Designing a nanobody against an HPt domain

How can a binder cover a greasy patch of helix while also satisfying the charged side chains around it? That is the problem posed by this site on an HPt domain-containing protein from Gammaproteobacteria. Every structure and outcome here is computed, and none comes from a measurement.

Target sequence: MIDKQKFQEIKEIMGDGFDDFIKLFLQELQADIDILQHTADFDIIHLKAHSQKSSCLLMGAIELADIFLHIEQLAKDKKNVVKLIDKLPVLLKKISQIL

Starting nanobody: QVQLQESGGGLVQAGGSLRLSCAASGSDYIIIVYGWYRQAPGKEREFVAGIANPTLIVYADSVKGRFTISRDNDTVYLQMNSLKPEDTAVYYCAALAQPRSDPFISGSYWGQGTQVTVSS

Predicted structure:
Amino acid sequence: MIDKQKFQEIKEIMGDGFDDFIKLFLQELQADIDILQHTADFDIIHLKAHSQKSSCLLMGAIELADIFLHIEQLAKDKKNVVKLIDKLPVLLKKISQIL
Amino acid sequence: QVQLQESGGGLVQAGGSLRLSCAASGSDYIIIVYGWYRQAPGKEREFVAGIANPTLIVYADSVKGRFTISRDNDTVYLQMNSLKPEDTAVYYCAALAQPRSDPFISGSYWGQGTQVTVSS
């Protein structure tokens, strides 16, 4: 679900700011998920999925990164993404409880 | 290998400003996050500010509203305004980096530090 070693390494750099950093990361993920749930524009979906895939992979949110990768691929081909987008809120809630 | 080099330190009067820079050099790495730390004589190293991107920025309470962190790909900056004598310290840049070829391998890197002295 998450790369615990990567998050520990981020904590080493962020120090006392780590808890605030995680809160901001989760808030921005939630904001983008809300956008994805309310748009039919495949270009917006592709852009947001590509951006969040890259951010999640760098930060160690591996399962989220995988879902965004598949959304990105489907949006590029203008295929239906609703099932994958619907997985995002549940997974974000699970990750929020672990962090 | 990533190498970090701080610059911009010096002597400044209380109430003044300084801008620190930290240049990252090395091939085939992505910098995940940068941090600024400081260490005053006889004290432990303390967190100052950290950045992943322009919307993921955190500050220590002691510097909020006075310091601004920013970055581009290979450089992180710390704009320090309204400086106080208690800001006197060696300032260190830190980074978490990963090779472009393998996002599951990462490592922490630290600069040598730059002295900031704030006179009353």
């Amino acid at each position: 679900m998450i790369d615990k070693q990567k998050f520990q390494e981020i904590k080493e750099i962020m120090g006392d700011g780590f808890d605030d950093f995680i809160k901001l990361f989760l808030q921005e993920l939630q904001a983008d998920i809300d956008i994805l749930q309310h748009t039919a524009d495949f270009d917006i979906i592709h852009l947001k999925a590509h951006s969040q895939k890259s951010s999640c992979l760098l930060m160690g949110a591996i399962e989220l990164a995988d879902i965004f990768l598949h959304i990105e691929q489907l949006a590029k081909d203008k295929k239906n993404v609703v099932k994958l987008i619907d997985k995002l809120p549940v997974l974000l809630k699970k990750i929020s409880q672990i962090l | 290998q990533v190498q970090l080099q701080e610059s911009g330190g010096g002597l400044v009067q209380a109430g003044g400003s300084l801008r620190l820079s930290c240049a990252a050099s090395g091939s085939d790495y992505i910098i995940i996050v940068y941090g600024w730390y400081r260490q005053a004589p006889g004290k432990e190293r303390e967190f100052v500010a950290g950045i992943a991107n322009p919307t993921l920025i955190v500050y220590a309470d002691s510097v909020k509203g006075r310091f601004t962190i920013s970055r581009d790909n290979d450089t992180v900056y710390l704009q320090m305004n309204s400086l106080k004598p208690e800001d006197t310290a060696v300032y260190y840049c830190a980074a978490l980096a990963q090779p472009r070829s393998d996002p599951f391998i990462s490592g922490s890197y630290w600069g040598q530090g730059t002295q900031v002295t704030v006179s009353s």

Numbering is sequential along each chain, not by an antibody scheme. Changed residues always belong to the binder, and the partners they touch to the target. Each variant is built on the baseline, the best design so far.

1. Problem: Ile30→Leu and Tyr34→Ile in CDR1 accompany Ala94→Asn and Gln98→Ser in CDR3. Gln98 hydrogen-bonds to target Lys6, while the others graze Ile13, Met14 or Leu58. Does this variant lose or gain affinity? Solution: It loses a great deal of predicted affinity, and the baseline stays. No reliable binding pose emerges, so contacts cannot identify the cause.

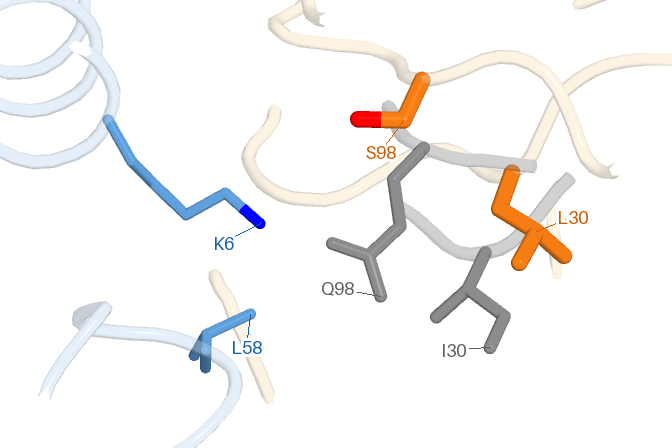
Gln98→Ser and Ile30→Leu near target Lys6 and Leu58, with old side chains gray, new ones orange and target residues blue. Only one of the repeated predictions is pictured each time, with dashes for its possible hydrogen bonds; the text counts only contacts that most of the models share.

2. Problem: Suppose we swap in Val33→Ala in CDR1 and Phe104→Tyr in CDR3. Val33 rests against target Ile13 and Met14, and Phe104 skims Asp3 and Ile62. Is that an upgrade? Solution: Yes, a predicted upgrade, and both changes are kept. Ala33 makes only light contact. Tyr104 lies against Leu57 and Ile62, hydrogen-bonds to Asp66, and bonds through its backbone to Lys6. Elsewhere, binder Lys64 gains a salt bridge to Asp20, while binder Gln98 loses its bond. The added hydroxyl may help, but neither change is tested alone.

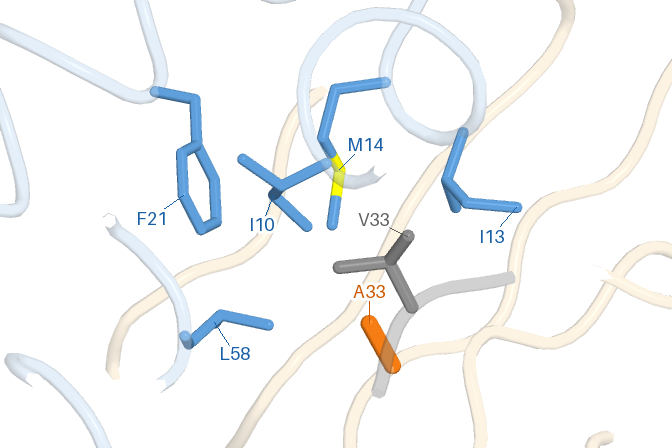
Val33→Ala among target Ile10, Ile13, Met14, Phe21 and Leu58.

3. Problem: Binder Tyr34 grazes target Ile13 and Met14, and Ser108 in CDR3 hydrogen-bonds to Glu12. Do Tyr34→Val and Ser108→Lys reduce affinity? Solution: No, modelled affinity seems steady, and the baseline stays. Val34 keeps the light contacts, while Lys108 forms a salt bridge with Glu12 and leans on Ile13. The charge pair may only repay the cost of displacing water.

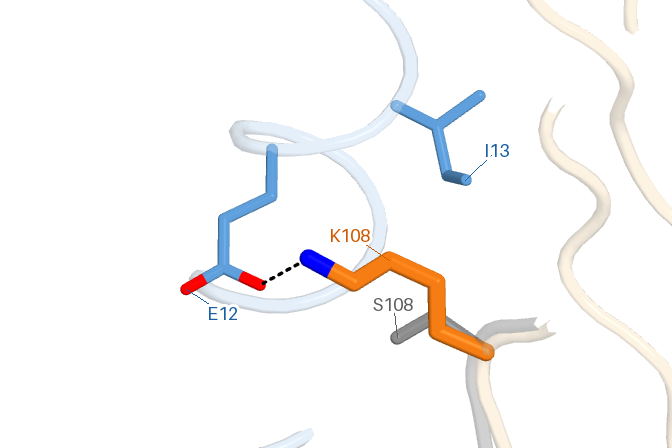
Ser108→Lys beside target Glu12 and Ile13.

4. Problem: Binder Tyr104 engages target Lys6, Leu57, Ile62 and Asp66, and Ser108 bonds to Glu12. Could Tyr104→Leu with Ser108→Asn cost some grip? Solution: No, the predicted grip stays about as before, and neither is kept. Leu104 merely brushes Lys6, but Asn108 hydrogen-bonds to Glu12 and the Glu9 backbone and rests on Ile13. A gain at one position may offset a loss at the other.

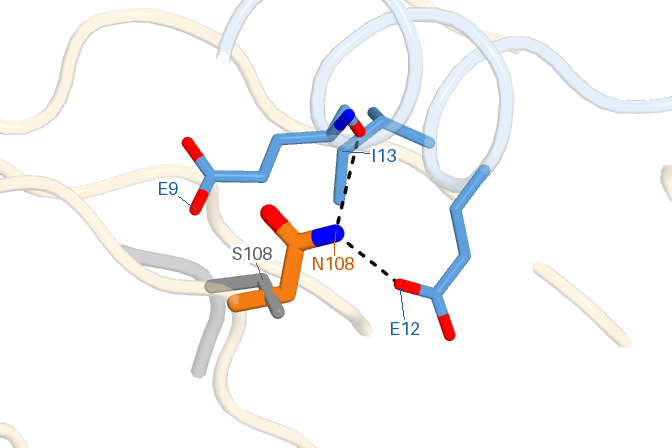
Ser108→Asn beside target Glu9, Glu12 and Ile13.

5. Problem: In CDR2, Ala52 sits against target Phe21, and Asn53 grazes Ser55. Is binding up, down or flat after Ala52→Asp and Asn53→His? Solution: Predicted binding is far down, and both are dropped. There is no trustworthy pose to inspect, though burying a carboxylate against an aromatic ring is a plausible penalty.

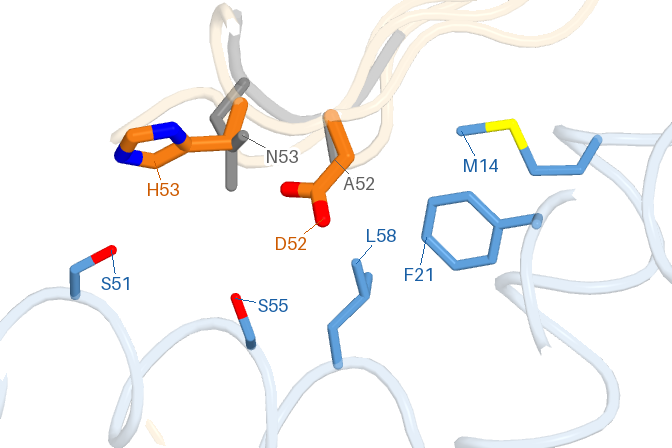
Ala52→Asp and Asn53→His near target Met14, Phe21 and Ser55.

6. Problem: Leu56 in CDR2 nestles against target Phe21, Leu24 and Phe25, and Ser108 bonds to Glu12. With Leu56→Arg and Ser108→Asn, is affinity lost or gained? Solution: Predicted affinity is gained, and both join the baseline. Arg56 still covers both phenylalanines, adding a salt bridge to Glu28 and a hydrogen bond to Ser55. Asn108 again bonds to Glu9 and Glu12. In the binder's framework, Trp110 gains contact with Glu12, while Tyr37 loses its bonds to the Ile13 and Gly15 backbone. Arginine's greasy stem and charged tip seem suited to this spot, though the credit may lie with either change.

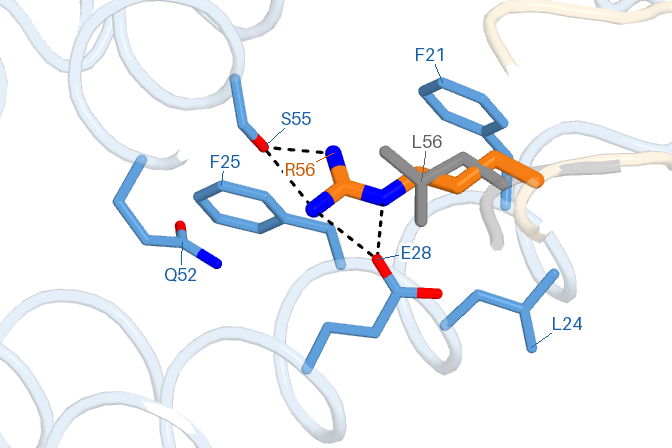
Leu56→Arg among target Phe21, Leu24, Phe25, Glu28 and Ser55.

7. Problem: Suppose we introduce Asp28→Glu, Ile32→Met and Tyr34→Phe in CDR1, with Gly107→Ser in CDR3. Ile32 rests on target Leu58, Tyr34 grazes Ile13 and Met14, Gly107 grazes Glu9, and Asp28 has no lasting partner. Would that be an upgrade? Solution: Yes, a computed upgrade, and all four are kept. Met32 only brushes Ser54 and Leu58, and the others behave much as before. Binder Leu96 now reaches Leu58, perhaps through a subtle repacking, but the contacts explain little.

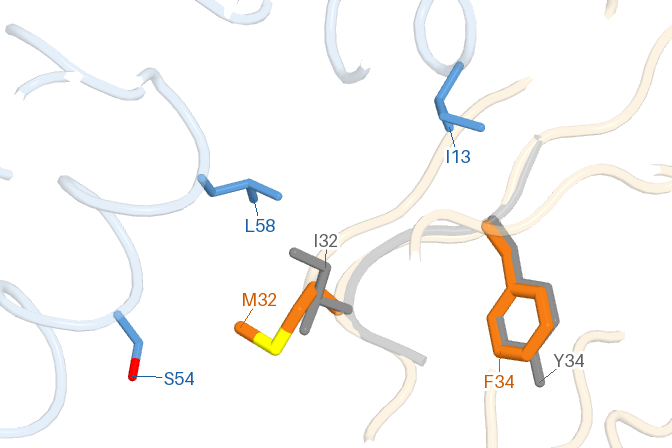
Ile32→Met and Tyr34→Phe near target Ile13, Ser54 and Leu58.

8. Problem: Thr55 in CDR2 hydrogen-bonds to target Glu28, and Tyr104 holds Lys6, Leu57, Ile62 and Asp66. Do Thr55→Ile and Tyr104→Asn reduce affinity? Solution: Yes, predicted affinity decreases, and the baseline stays. Ile55 has no hydroxyl to offer Glu28, and Asn104 only skims Lys6. Either loss could account for the decline.

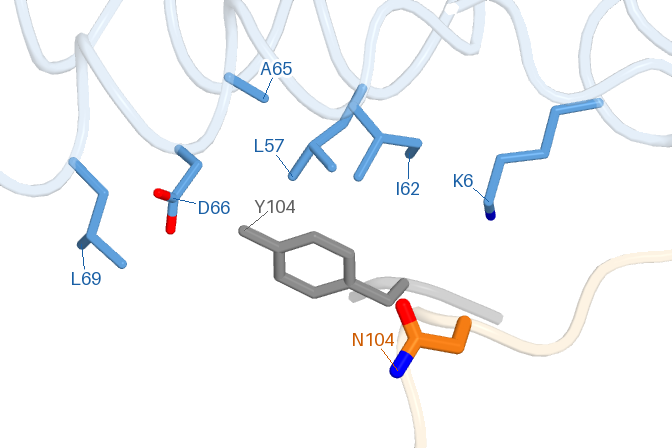
Tyr104→Asn near target Lys6, Leu57, Ile62 and Asp66.

9. Problem: Could Asn53→Ser and Arg56→Met, with Ser101→Asp and Asp102→Asn in CDR3, loosen the grip? Only Arg56 has steady partners, including target Glu28 and Ser55. Solution: No, the modelled grip is about the same, and none is kept. Met56 gives up the polar bonds but covers Phe21, Leu24 and Phe25, suggesting that packing matters more here than charge.

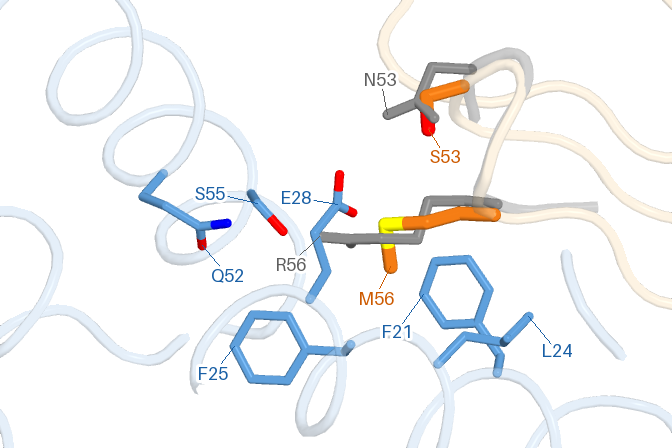
Arg56→Met and Asn53→Ser near target Phe21, Leu24, Phe25 and Glu28.

10. Problem: Binder Ala33 grazes target Ile10, Ile13 and Met14, Thr55 bonds to Glu28, Ser107 skims Glu9, and Asn108 bonds to Glu9 and Glu12. Is binding up, down or flat after Ala33→Met, Thr55→Lys, Ser107→His and Asn108→Tyr? Solution: Sharply down in the prediction, so all are discarded. No dependable pose is found. Every replacement is larger, making crowding a possible cause.

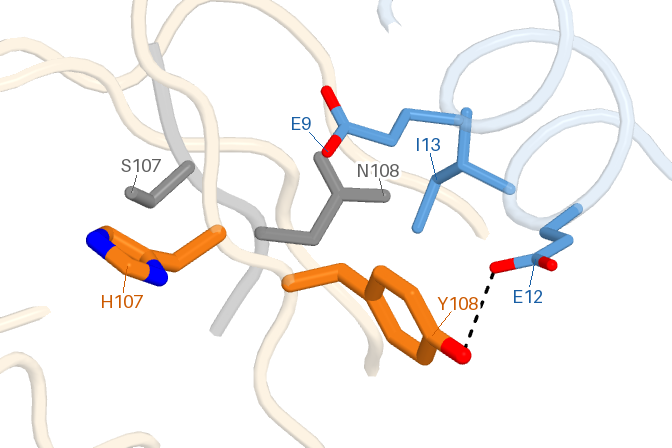
Asn108→Tyr and Ser107→His near target Glu9, Glu12 and Ile13.

11. Problem: In CDR3, Leu96 presses on target Glu9, Ile10, Ile13 and Leu58, and Ser106 hydrogen-bonds to Lys6 and Glu9. Thr55 bonds to Glu28, and Tyr104 to Lys6 and Asp66. Does a variant with Thr55→Ser, Leu96→Tyr, Tyr104→Gly and Ser106→Gly lose or gain affinity? Solution: Predicted affinity falls steeply, and the baseline stays. Ser55 preserves its bond, but Tyr96 loses Ile10, and both glycines make only faint contact. Stripping those side chains probably removes anchors and slackens the loop.

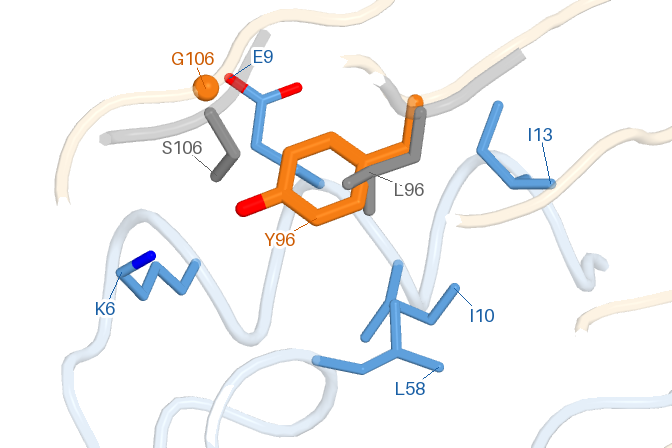
Leu96→Tyr and Ser106→Gly near target Lys6, Glu9, Ile10, Ile13 and Leu58.

12. Problem: Suppose we pair Leu96→Tyr with Ser106→Tyr, replacing the leucine by target Ile10 and Ile13 and the serine bonded to Lys6 and Glu9. Is that an upgrade? Solution: No, a large predicted downgrade, and neither is kept. Tyr96 retains leucine's partners, while Tyr106 lies against Lys6 without either hydrogen bond. Those lost bonds are a likely cause, though bulk at position 96 may contribute.

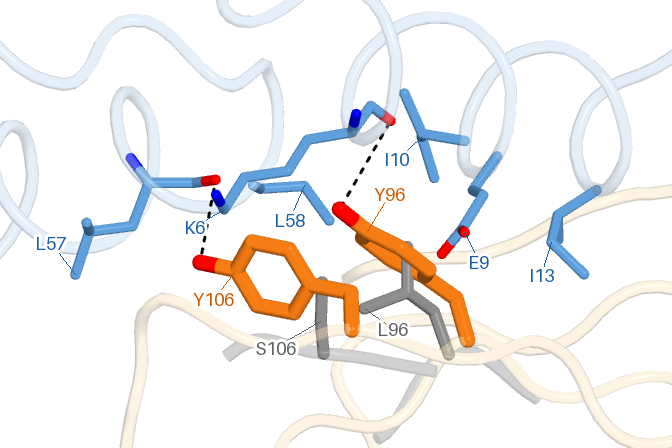
Leu96→Tyr and Ser106→Tyr near target Lys6, Glu9, Ile13 and Leu58.

13. Problem: Do Phe34→Trp, Arg56→Met, Tyr104→Phe and Ser107→Thr reduce affinity? Arg56 pairs with target Glu28 and Tyr104 with Asp66, while the other two make glancing contacts. Solution: No, computed affinity seems steady, and the baseline stays. Met56 covers Phe21 and Phe25, Phe104 keeps Leu57 and the backbone bond to Lys6, and Trp34 and Thr107 remain marginal. The salt bridge and the tyrosine hydroxyl appear dispensable in this combination.

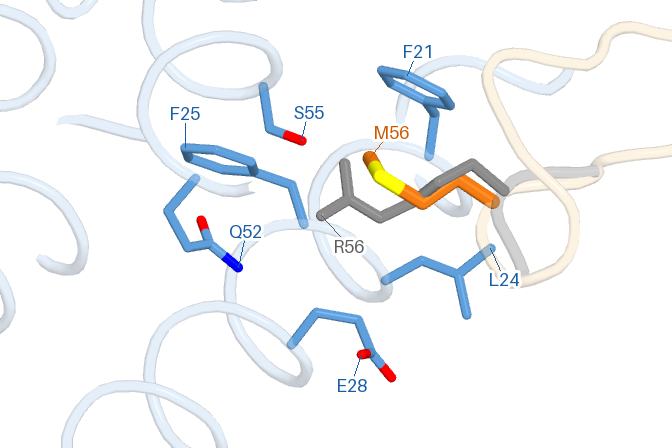
Arg56→Met among target Phe21, Leu24, Phe25 and Glu28.

14. Problem: Could Thr55→Val, Leu96→Met, Tyr104→Phe and Ser106→Tyr cost some grip? Leu96 supplies packing, and the others hydrogen-bond to target Glu28, Asp66, Lys6 and Glu9. Solution: Yes, the predicted grip loosens greatly, and all are dropped. Met96 keeps leucine's contacts, but Val55 disengages, Phe104 rests only on Ile62, and Tyr106 only on Lys6. The combined loss of hydrogen bonds is a reasonable explanation.

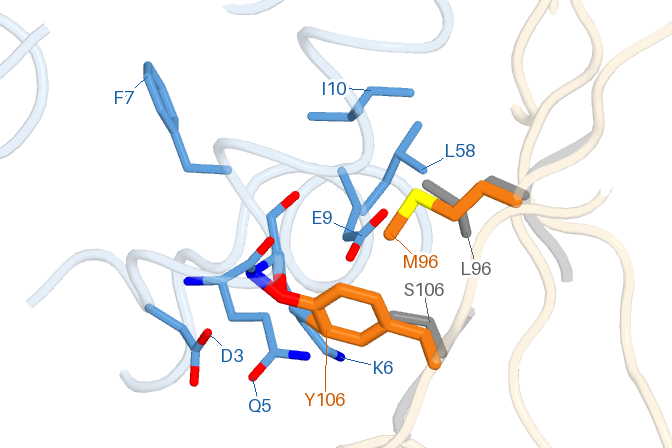
Leu96→Met and Ser106→Tyr near target Lys6, Glu9, Ile10 and Leu58.

15. Problem: Binder Ala33 lightly meets target Ile10, Ile13 and Met14, and Tyr104 bonds to Lys6 and Asp66. Is binding up, down or flat after Ala33→Phe and Tyr104→Phe? Solution: Modelled binding is far down, and the baseline stays. Phe33 presses on Met14 and Phe21, while binder Phe47 loses Gly15 and Asp16. Phe104 rests on Leu57 and Ile62 without hydrogen bonds. Since variant 13 tolerates Phe104, suspicion falls on the ring at position 33, which may shift the framework.

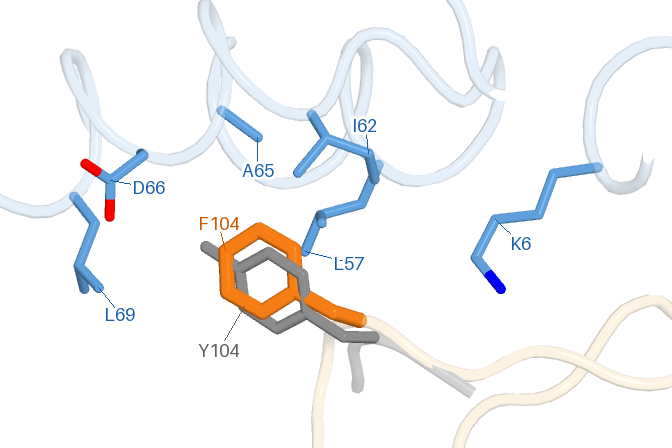
Tyr104→Phe near target Lys6, Leu57, Ile62 and Asp66.

16. Problem: Ile105 in CDR3 grazes target Lys6, and Ser106 bonds to Lys6 and Glu9. With Ile105→Gln and Ser106→Tyr, is affinity lost or gained? Solution: Much predicted affinity is lost, and neither is kept. Gln105 remains peripheral. Tyr106 lies against Lys6 and Glu9 but bonds instead to the Leu57 backbone, apparently a poor trade for serine's bonds to those charged residues.

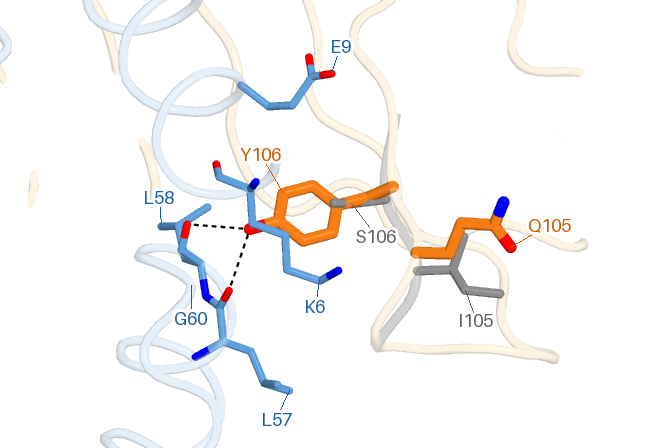
Ser106→Tyr and Ile105→Gln near target Lys6, Glu9 and Leu57.

17. Problem: Suppose we try Phe34→Tyr and, in CDR3, Pro103→Tyr. Phe34 skims target Ile13 and Met14, and Pro103 rests on Leu57. Is that an upgrade? Solution: No, the prediction is more of a wash, and the baseline stays. Each tyrosine repeats its predecessor's contacts, so the extra atoms seem to add little.

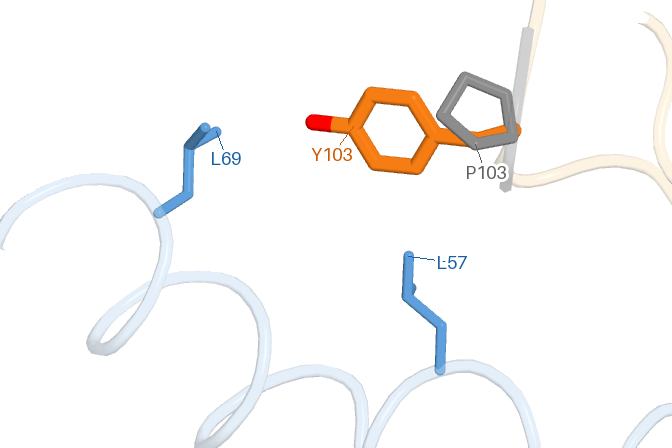
Pro103→Tyr beside target Leu57 and Leu69.

18. Problem: Do Pro103→Glu, Tyr104→Lys, Ser106→Arg and Ser107→Gly reduce affinity? Together the old residues meet target Lys6, Glu9, Leu57, Ile62 and Asp66. Solution: No, predicted affinity seems steady, and none is kept. Glu103 and Gly107 touch lightly, and Lys104 retains only the backbone bond to Lys6. Arg106 forms a salt bridge with Glu9 and bonds to the backbone of Lys6, Leu57 and Leu58. These links may offset both the lost packing and arginine's closeness to the positive Lys6.

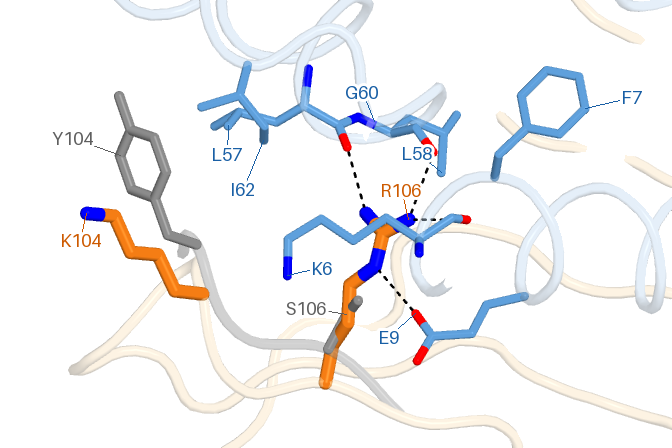
Ser106→Arg and Tyr104→Lys near target Lys6, Glu9, Leu57 and Leu58.

The best design overall combines Asp28→Glu, Ile32→Met, Val33→Ala, Tyr34→Phe, Leu56→Arg, Phe104→Tyr, Gly107→Ser and Ser108→Asn, from variants 2, 6 and 7. It is predicted to bind far better than the starting nanobody, with a confidently modelled interface.

Final nanobody: QVQLQESGGGLVQAGGSLRLSCAASGSEYIIMAFGWYRQAPGKEREFVAGIANPTRIVYADSVKGRFTISRDNDTVYLQMNSLKPEDTAVYYCAALAQPRSDPYISSNYWGQGTQVTVSS

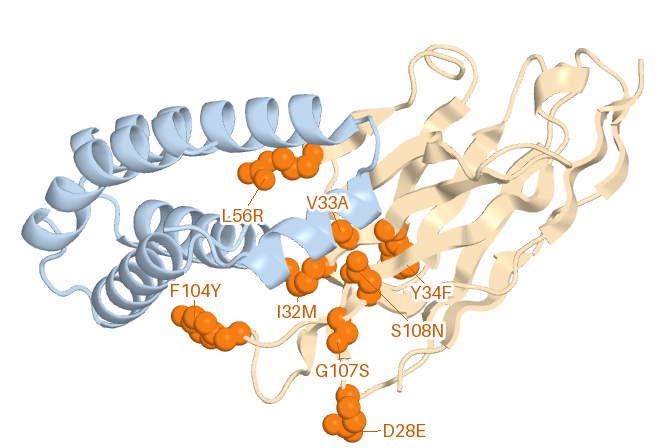
The final complex, with the target pale blue, the binder pale orange and the changed side chains as orange spheres.

What does this target want? The predictions favor nonpolar cover for its greasy center. Binder Ala52, Val58 and the stem of Arg56 surround target Phe21, Leu96 covers Ile10, Ile13 and Leu58, and framework Phe47 lies along Met14 to Gly17. Position 56 suits a long side chain, with methionine apparently serving about as well as arginine.

Around that center, they favor polar partners for the target's charges: binder Thr55 for Glu28, Ser106 for Lys6 and Glu9, and Asn108 for Glu12 and the Glu9 backbone. Binder Tyr104 adds packing and a bond to Asp66, although some combinations manage without it.

They disfavor variants carrying bulk at binder position 33, aspartate at 52, tyrosine at 96, no hydroxyl at 55, or glycine or tyrosine at 106, where arginine is tolerated and still engages Glu9. Each warning is an inference, because every one of these changes comes in company with others.